Client: The target is a HAD family hydrolase from Halobacteria, possibly just one domain of it: MTDGYESIVFDCDGVLVEPTDTAVLVDAVVEAFDAFGADIDRSVARQSVTEDAVPAETACDHGIDPEAFWHYRELAASLAQQTHIRDGGKPVYDDVAALDSIECSLGLVSNNQHATIEFLRAYHDLPTFETARGRRPTLAGAAARKPEPDYVEAALAELGVEDALYVGDSEKDVVAAQRAGIDAAYLRRDHVADVTLTAEPTFEVPDLECLVERITETERPV

The starting minibinder is: MTLNEVFELLKDPDGSEEVQKYVDSLETKEEVKDLFKKIVKKVKKSDMSDQKQLVVRKSLMRISKYRVANMPPDADGFEIDFEKLDNEPAE

Modelled complex:
Amino acid sequence: MTDGYESIVFDCDGVLVEPTDTAVLVDAVVEAFDAFGADIDRSVARQSVTEDAVPAETACDHGIDPEAFWHYRELAASLAQQTHIRDGGKPVYDDVAALDSIECSLGLVSNNQHATIEFLRAYHDLPTFETARGRRPTLAGAAARKPEPDYVEAALAELGVEDALYVGDSEKDVVAAQRAGIDAAYLRRDHVADVTLTAEPTFEVPDLECLVERITETERPV
Amino acid sequence: MTLNEVFELLKDPDGSEEVQKYVDSLETKEEVKDLFKKIVKKVKKSDMSDQKQLVVRKSLMRISKYRVANMPPDADGFEIDFEKLDNEPAE
Repeated sequence: MTDGYESIVFDCDGVLVEPTDTAVLVDAVVEAFDAFGADIDRSVARQSVTEDAVPAETACDHGIDPEAFWHYRELAASLAQQTHIRDGGKPVYDDVAALDSIECSLGLVSNNQHATIEFLRAYHDLPTFETARGRRPTLAGAAARKPEPDYVEAALAELGVEDALYVGDSEKDVVAAQRAGIDAAYLRRDHVADVTLTAEPTFEVPDLECLVERITETERPV
Repeated sequence: MTLNEVFELLKDPDGSEEVQKYVDSLETKEEVKDLFKKIVKKVKKSDMSDQKQLVVRKSLMRISKYRVANMPPDADGFEIDFEKLDNEPAE
């Protein structure tokens, strides 16, 4: 039975808009360390980005308060992504238009900074989301990110629903949804075509058009 | 919103969205530049650590850049030159 969910909650990067080029994010980490007077090897910055890790030990080794560093780093990364977007980066996927046919409430939960999510919503013609959440620019906010369920649970509470589908393009999305007690759709776009999941989603689809067909199939005209 | 209210919100990691909305409500570039000059002066005279001052300054840069994104294409840039402000005498 493909009964409607009360809400559909979407990841952003890799689902609604293309992911940010890694170099943009690496440059922001280098900039942040430079601002605090630390000249770090670019490879350290790259490792932080690829592992999605707070480089707290590196900051402490340089006499930098990790909380101040991380807040600055998040501001720098958001500003760099704003510039990247204005230069044509992170375009909206063509199939996002399919979401216009969904009748239930929509939510957005992203591991990207909340400020970046608000910029994307202002800059792009995205669907109307009744709740939209990015991460807070604090160490606690970073710790609460997917695969932890915290931001997904907060979105569900704001929507006032228990029966929802989370749509994402990574294992972190599937795990976060399962920990929050809701179904997960894995969106297997080209950039994750070869990914092997260890968590088992409720179902997989190759694009958002297929997602919409799957969740509304019983009501679709022949 | 008062200068002191903006200053206190910029110290709060969660306060920048409210500051952004206030800055977006200002009618002219000159109003934004004037507000930011006053904030930078207040930050420099405050008891904030140097590291916290860097964070507040970066928050202003992000807010300024976002504001610039919403301006007409023919406008002069809205970016505040923090290097120039740093060279002004403290009073």

Consultant: However plausible they seem, all the structures and binding effects here are computed, not measured.

Client: Does E17N in the binder improve binding to the target?

Consultant: No, it is predicted to be roughly neutral. E17, in binder helix 2, hydrogen-bonds to target H114 but sits near the like charge of target E118. Asparagine removes that charge and only grazes H114, so a loss and a relief may cancel. The starting design remains the running best.

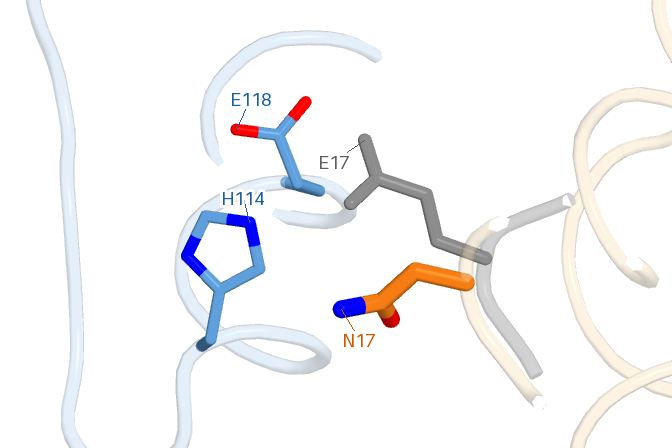
E17N beside target H114 and E118, with the old side chain gray, the new one orange and target residues blue. Here and below, any dashes link polar atoms that lie close in one sampled model; the discussion ignores those that don't recur across predictions.

Client: How does V32I change affinity?

Consultant: It is predicted to raise it. Position 32, in binder helix 3, has no lasting contact with the target as either residue. Elsewhere, binder R62 gains packing against target L75, binder E17 is no longer close to target E118, and binder Y66 loses its packing on target Q82. The larger side chain may adjust how the binder's helices sit together, an indirect effect. V32I is carried forward.

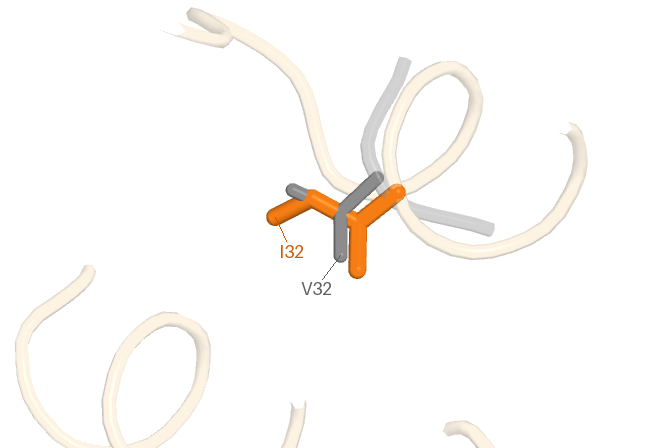
V32I, with no target residue near enough to be drawn.

Client: Is the K58A candidate better, worse or tied?

Consultant: Far worse, by prediction. K58, in binder helix 4, forms a salt bridge with target E31 and lies against target Y72, L75 and A76. Lysine suits such a spot, with a greasy stem and a charged tip. Alanine retains only the Y72 contact, and nothing appears to make up for the rest. K58 stays.

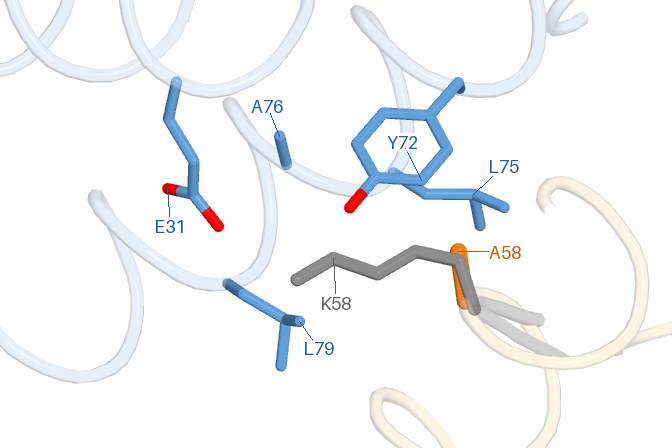
K58A with target E31, Y72, L75, A76 and L79.

Client: Would Q51E disrupt binding?

Consultant: Yes, the modelled binding is severely disrupted. Q51, also in helix 4, rests against target F36 and I64 and hydrogen-bonds to the backbone of target G63 and D65. With glutamate, no reliable bound arrangement emerges. The shape is similar, but glutamate cannot donate hydrogen bonds as the amide does, and it brings negative charge toward an acidic loop. Either could be the cause, and the change is dropped.

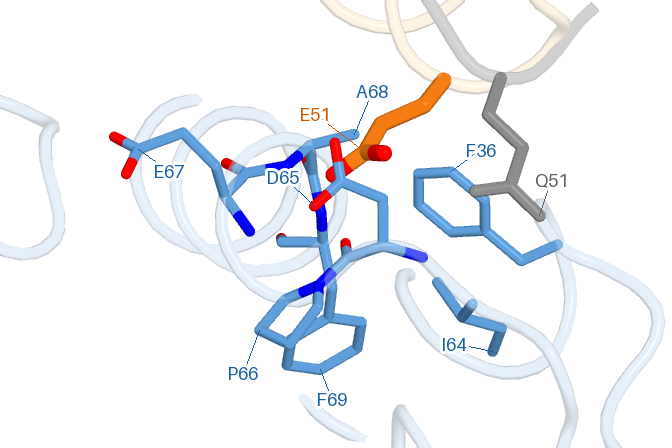
Q51E laid onto the earlier design's pose, with target F36, I64, D65, P66, E67, A68 and F69.

Client: Do you rate A69L positive, negative or null for affinity?

Consultant: Negative, in the prediction. A69, further along helix 4, only brushes target R86. Leucine settles against R86 and target F119, but binder R62 loses its packing on target L79. Extra bulk here may come at the expense of fit elsewhere along the helix. Alanine stays.

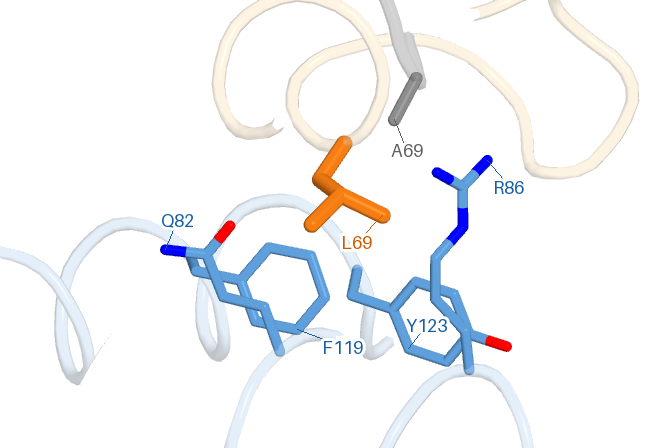
A69L with target Q82, R86, F119 and Y123, the old binder laid onto the new pose.

Client: What would you expect D14N to do to binding strength, if anything?

Consultant: I expect it to weaken binding greatly. D14, in helix 2, forms a salt bridge with R136 in a target loop, and neutral asparagine makes only a hydrogen bond there. Binder E17 takes up a salt bridge with R136, and binder Y66 gains contacts with target L79 and T83, while binder R62 leaves target A115. These gains do not rescue the candidate, which suggests that the charge matters at position 14 itself. D14 is kept.

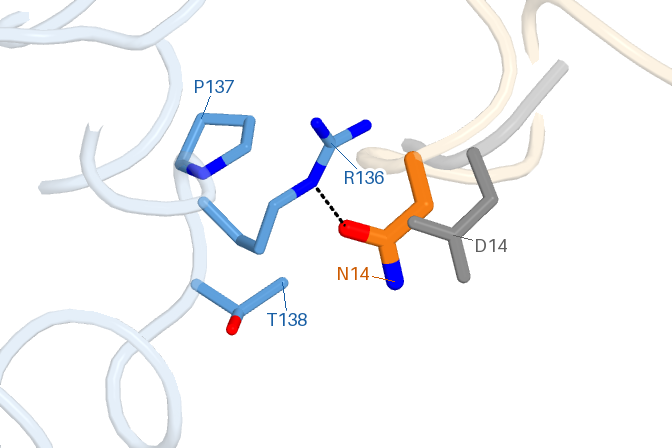
D14N with target R136, P137 and T138.

Client: Does K58D improve binding?

Consultant: No, the prediction is about level. Aspartate, like alanine, keeps only target Y72, but this time the binder shifts its pose. Binder E17 now meets target A115, binder Q20 hydrogen-bonds to target Q82, and binder V55 meets target F36. Meanwhile binder L54 leaves target Y72, and binder R62 leaves target L75 and A115. The new placement may offset the losses, so the lysine's salt bridge does not look indispensable. The running best is unchanged.

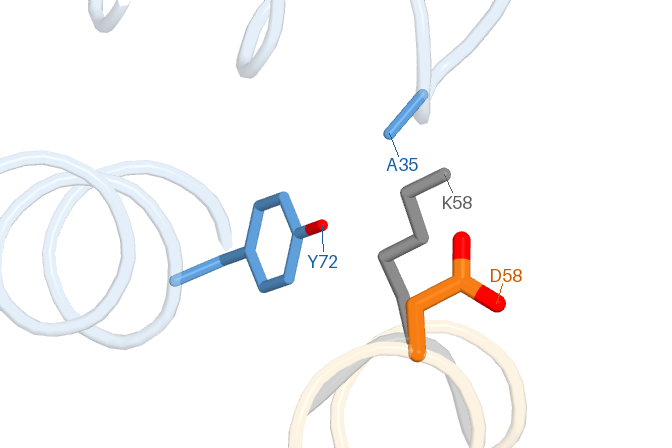
K58D with target A35 and Y72, the old binder laid onto the new pose.

Client: How does D14R change affinity?

Consultant: It lowers the predicted affinity sharply. The salt bridge to target R136 gives way to a long, positive side chain that would face another arginine, and the binder has no dependable placement. Together with D14N, this suggests that the site wants a negative charge. The change is discarded.

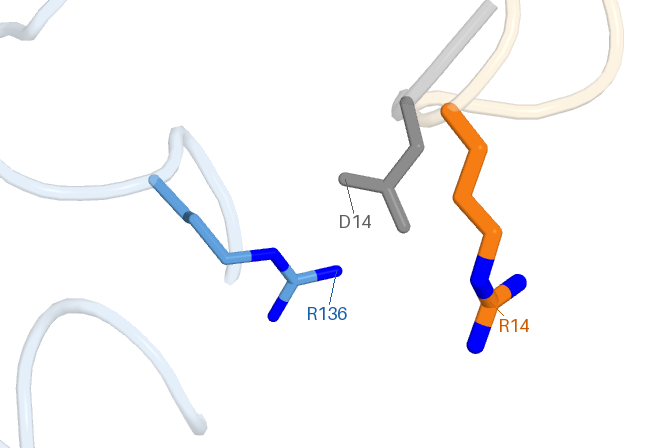
D14R laid onto the earlier design's pose, with target R136.

Client: How would you tag K58I: better, worse or tie?

Consultant: Worse, and by a large computed margin. Isoleucine keeps the packing on target Y72, L75 and A76 and adds L79, but cannot pair with target E31. Binder V55 and M61 gain packing on target Y72 and L79 respectively, while binder R62 loses target L75 and binder E17 is again near target E118. Nonpolar contact alone seems insufficient. Losing the salt bridge may be costly unless the binder finds another pose, as with aspartate. K58 remains.

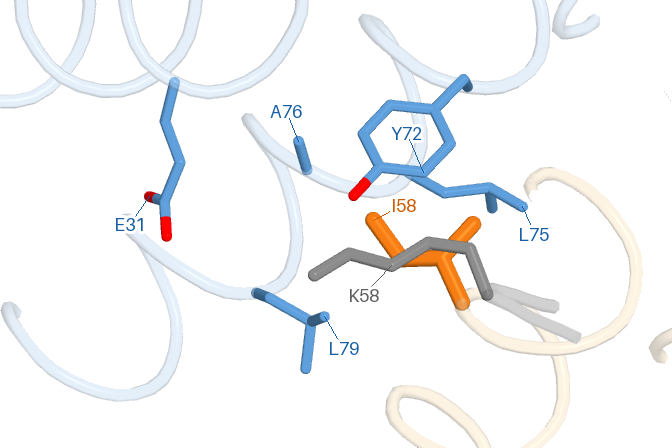
K58I with target E31, Y72, L75, A76 and L79.

Client: Would E17D disrupt binding?

Consultant: Yes, a large loss is predicted. The shorter aspartate gives up the hydrogen bond to target H114 and scarcely reaches it. Asparagine did likewise at little cost, though before V32I, so that bond alone does not explain the result. Perhaps keeping a negative charge without its partner is the problem. E17 stays.

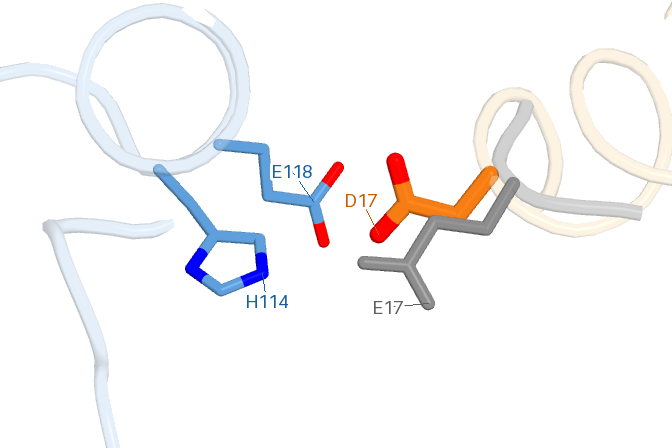
E17D with target H114 and E118.

Client: Is N70K positive, negative or null for affinity?

Consultant: Negative, according to the prediction. In the running best, N70 in helix 4 hydrogen-bonds to target R86. Lysine loses that bond and makes only glancing contact with target A122, plausibly because its positive tip avoids the arginine. New packing of binder Y66 on target A122 and binder A69 on target F119 does not compensate. The change is not kept.

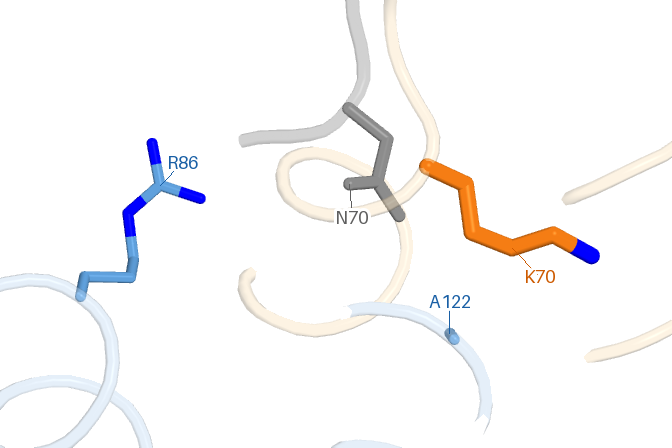
N70K with target R86 and A122.

Client: What do you expect from P13Y?

Consultant: Much weaker predicted binding. P13, in helix 2, nestles against target H71 and T138. Tyrosine loses T138 and lies against target E67, A68 and H71, with a backbone hydrogen bond to H71, while binder E17 gains packing on target H114. The contacts alone do not account for so large a drop. Proline's compact, rigid ring may help position neighboring D14 toward target R136. P13 is retained.

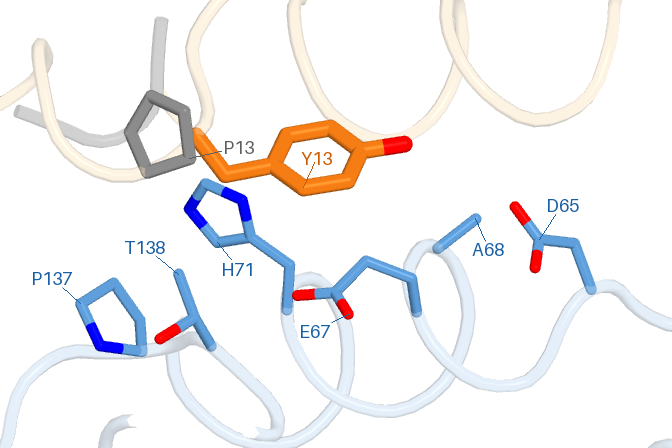
P13Y with target D65, E67, A68, H71, P137 and T138.

Client: Does S16N improve binding?

Consultant: Yes, it is predicted to. S16, in helix 2, has no persistent target contact. Asparagine reaches further, hydrogen-bonding to target H71 and packing against target L75, so its amide seems suited to this partly polar patch. The pose also shifts: the backbone of binder L10 bonds to H71, and binder P13 and E17 meet target P137 and A115 respectively. In exchange, binder Q51 leaves target F36, binder L54 leaves target Y72, and binder K58 loses its salt bridge with target E31. The benefit may reflect the whole rearrangement. S16N joins V32I in the running best.

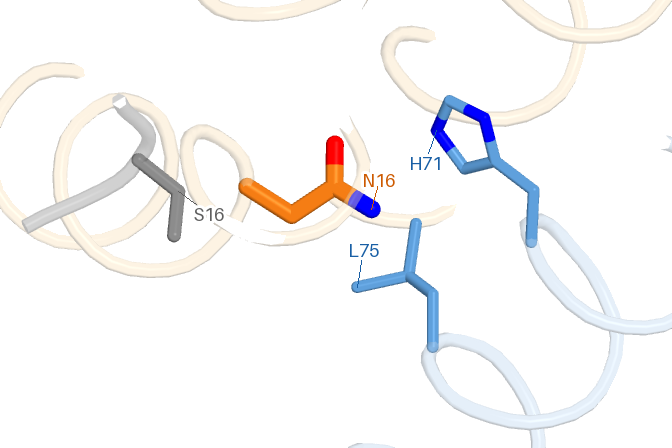
S16N with target H71 and L75.

Client: How does N70D change affinity?

Consultant: The predicted affinity hardly moves. N70 now rests against target R86, and aspartate keeps that contact while adding a salt bridge. The charges match, unlike with lysine, but the cost of shedding water may cancel the benefit. N70 stays.

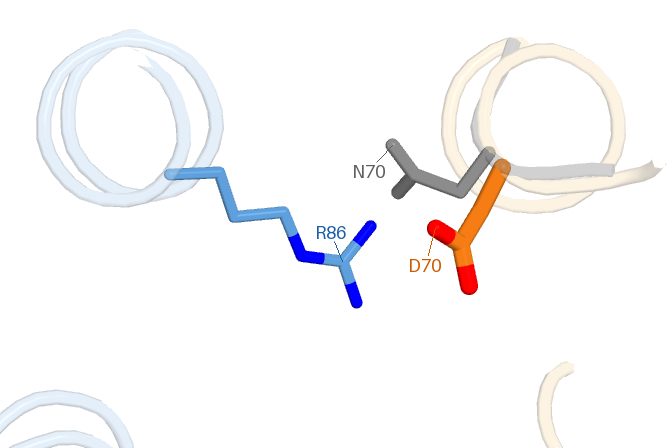
N70D with target R86.

Client: Is L10I better, worse or a tie?

Consultant: A predicted tie. L10, in binder helix 1, hydrogen-bonds to target H71 through its backbone, whereas isoleucine only skims H71. That bond therefore seems to contribute little. L10 is kept.

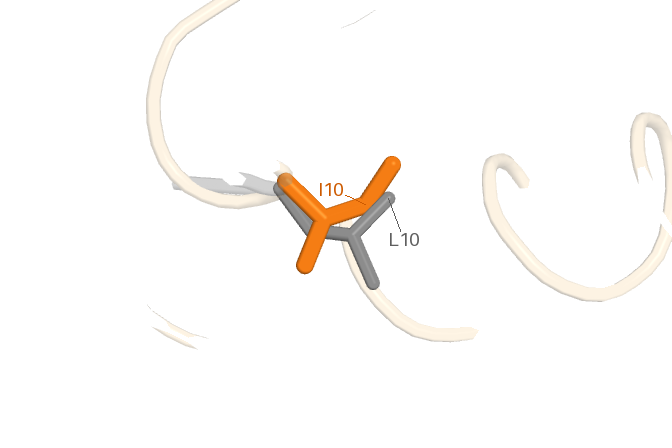
L10I, with no target residue close enough to be drawn.

Client: Which design is best overall?

Consultant: The one with V32I and S16N, which is predicted to bind far better than the start, with a confidently modelled interface: MTLNEVFELLKDPDGNEEVQKYVDSLETKEEIKDLFKKIVKKVKKSDMSDQKQLVVRKSLMRISKYRVANMPPDADGFEIDFEKLDNEPAE

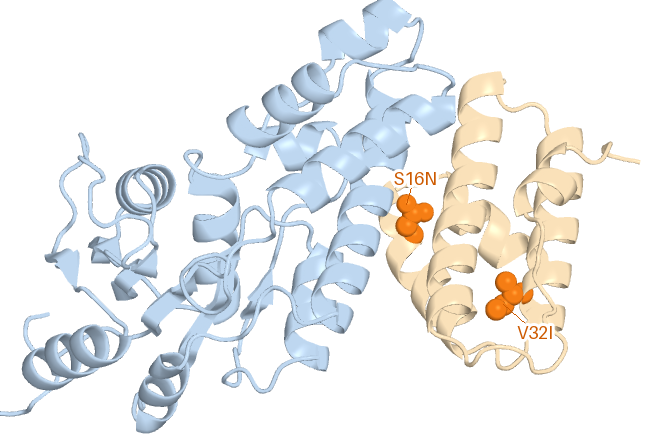
The final complex, with the target pale blue, the binder pale orange and the side chains that differ from the start as orange spheres.

Client: What does this target want from a binder?

Consultant: The predictions favor a binder that engages it through helices 2 and 4. In helix 2, they favor compact proline at 13, a negative charge at 14 for target R136, and asparagine at 16 for target H71 and L75. Position 17 takes glutamate, or asparagine in the starting design. Away from the interface, isoleucine is preferred to valine at 32.

In helix 4, they favor a neutral amide at 51 for the backbone of target G63 and D65, lysine at 58, and a small residue at 69. Asparagine or aspartate serves at 70, beside target R86. In the final model, binder L54 and V55 cover target F36, K58 lies on target A35 and Y72, and R62 supplies the salt bridge to target E31. Binder Q20, I63 and Y66 share the target surface around L75, L79 and Q82, though those positions are untested.

The predictions argue against removing or reversing the charge at 14, glutamate at 51, aspartate at 17, lysine at 70, and alanine or isoleucine at 58. They also disfavor tyrosine at 13 and leucine at 69, where larger side chains make new contacts yet lower the predicted affinity.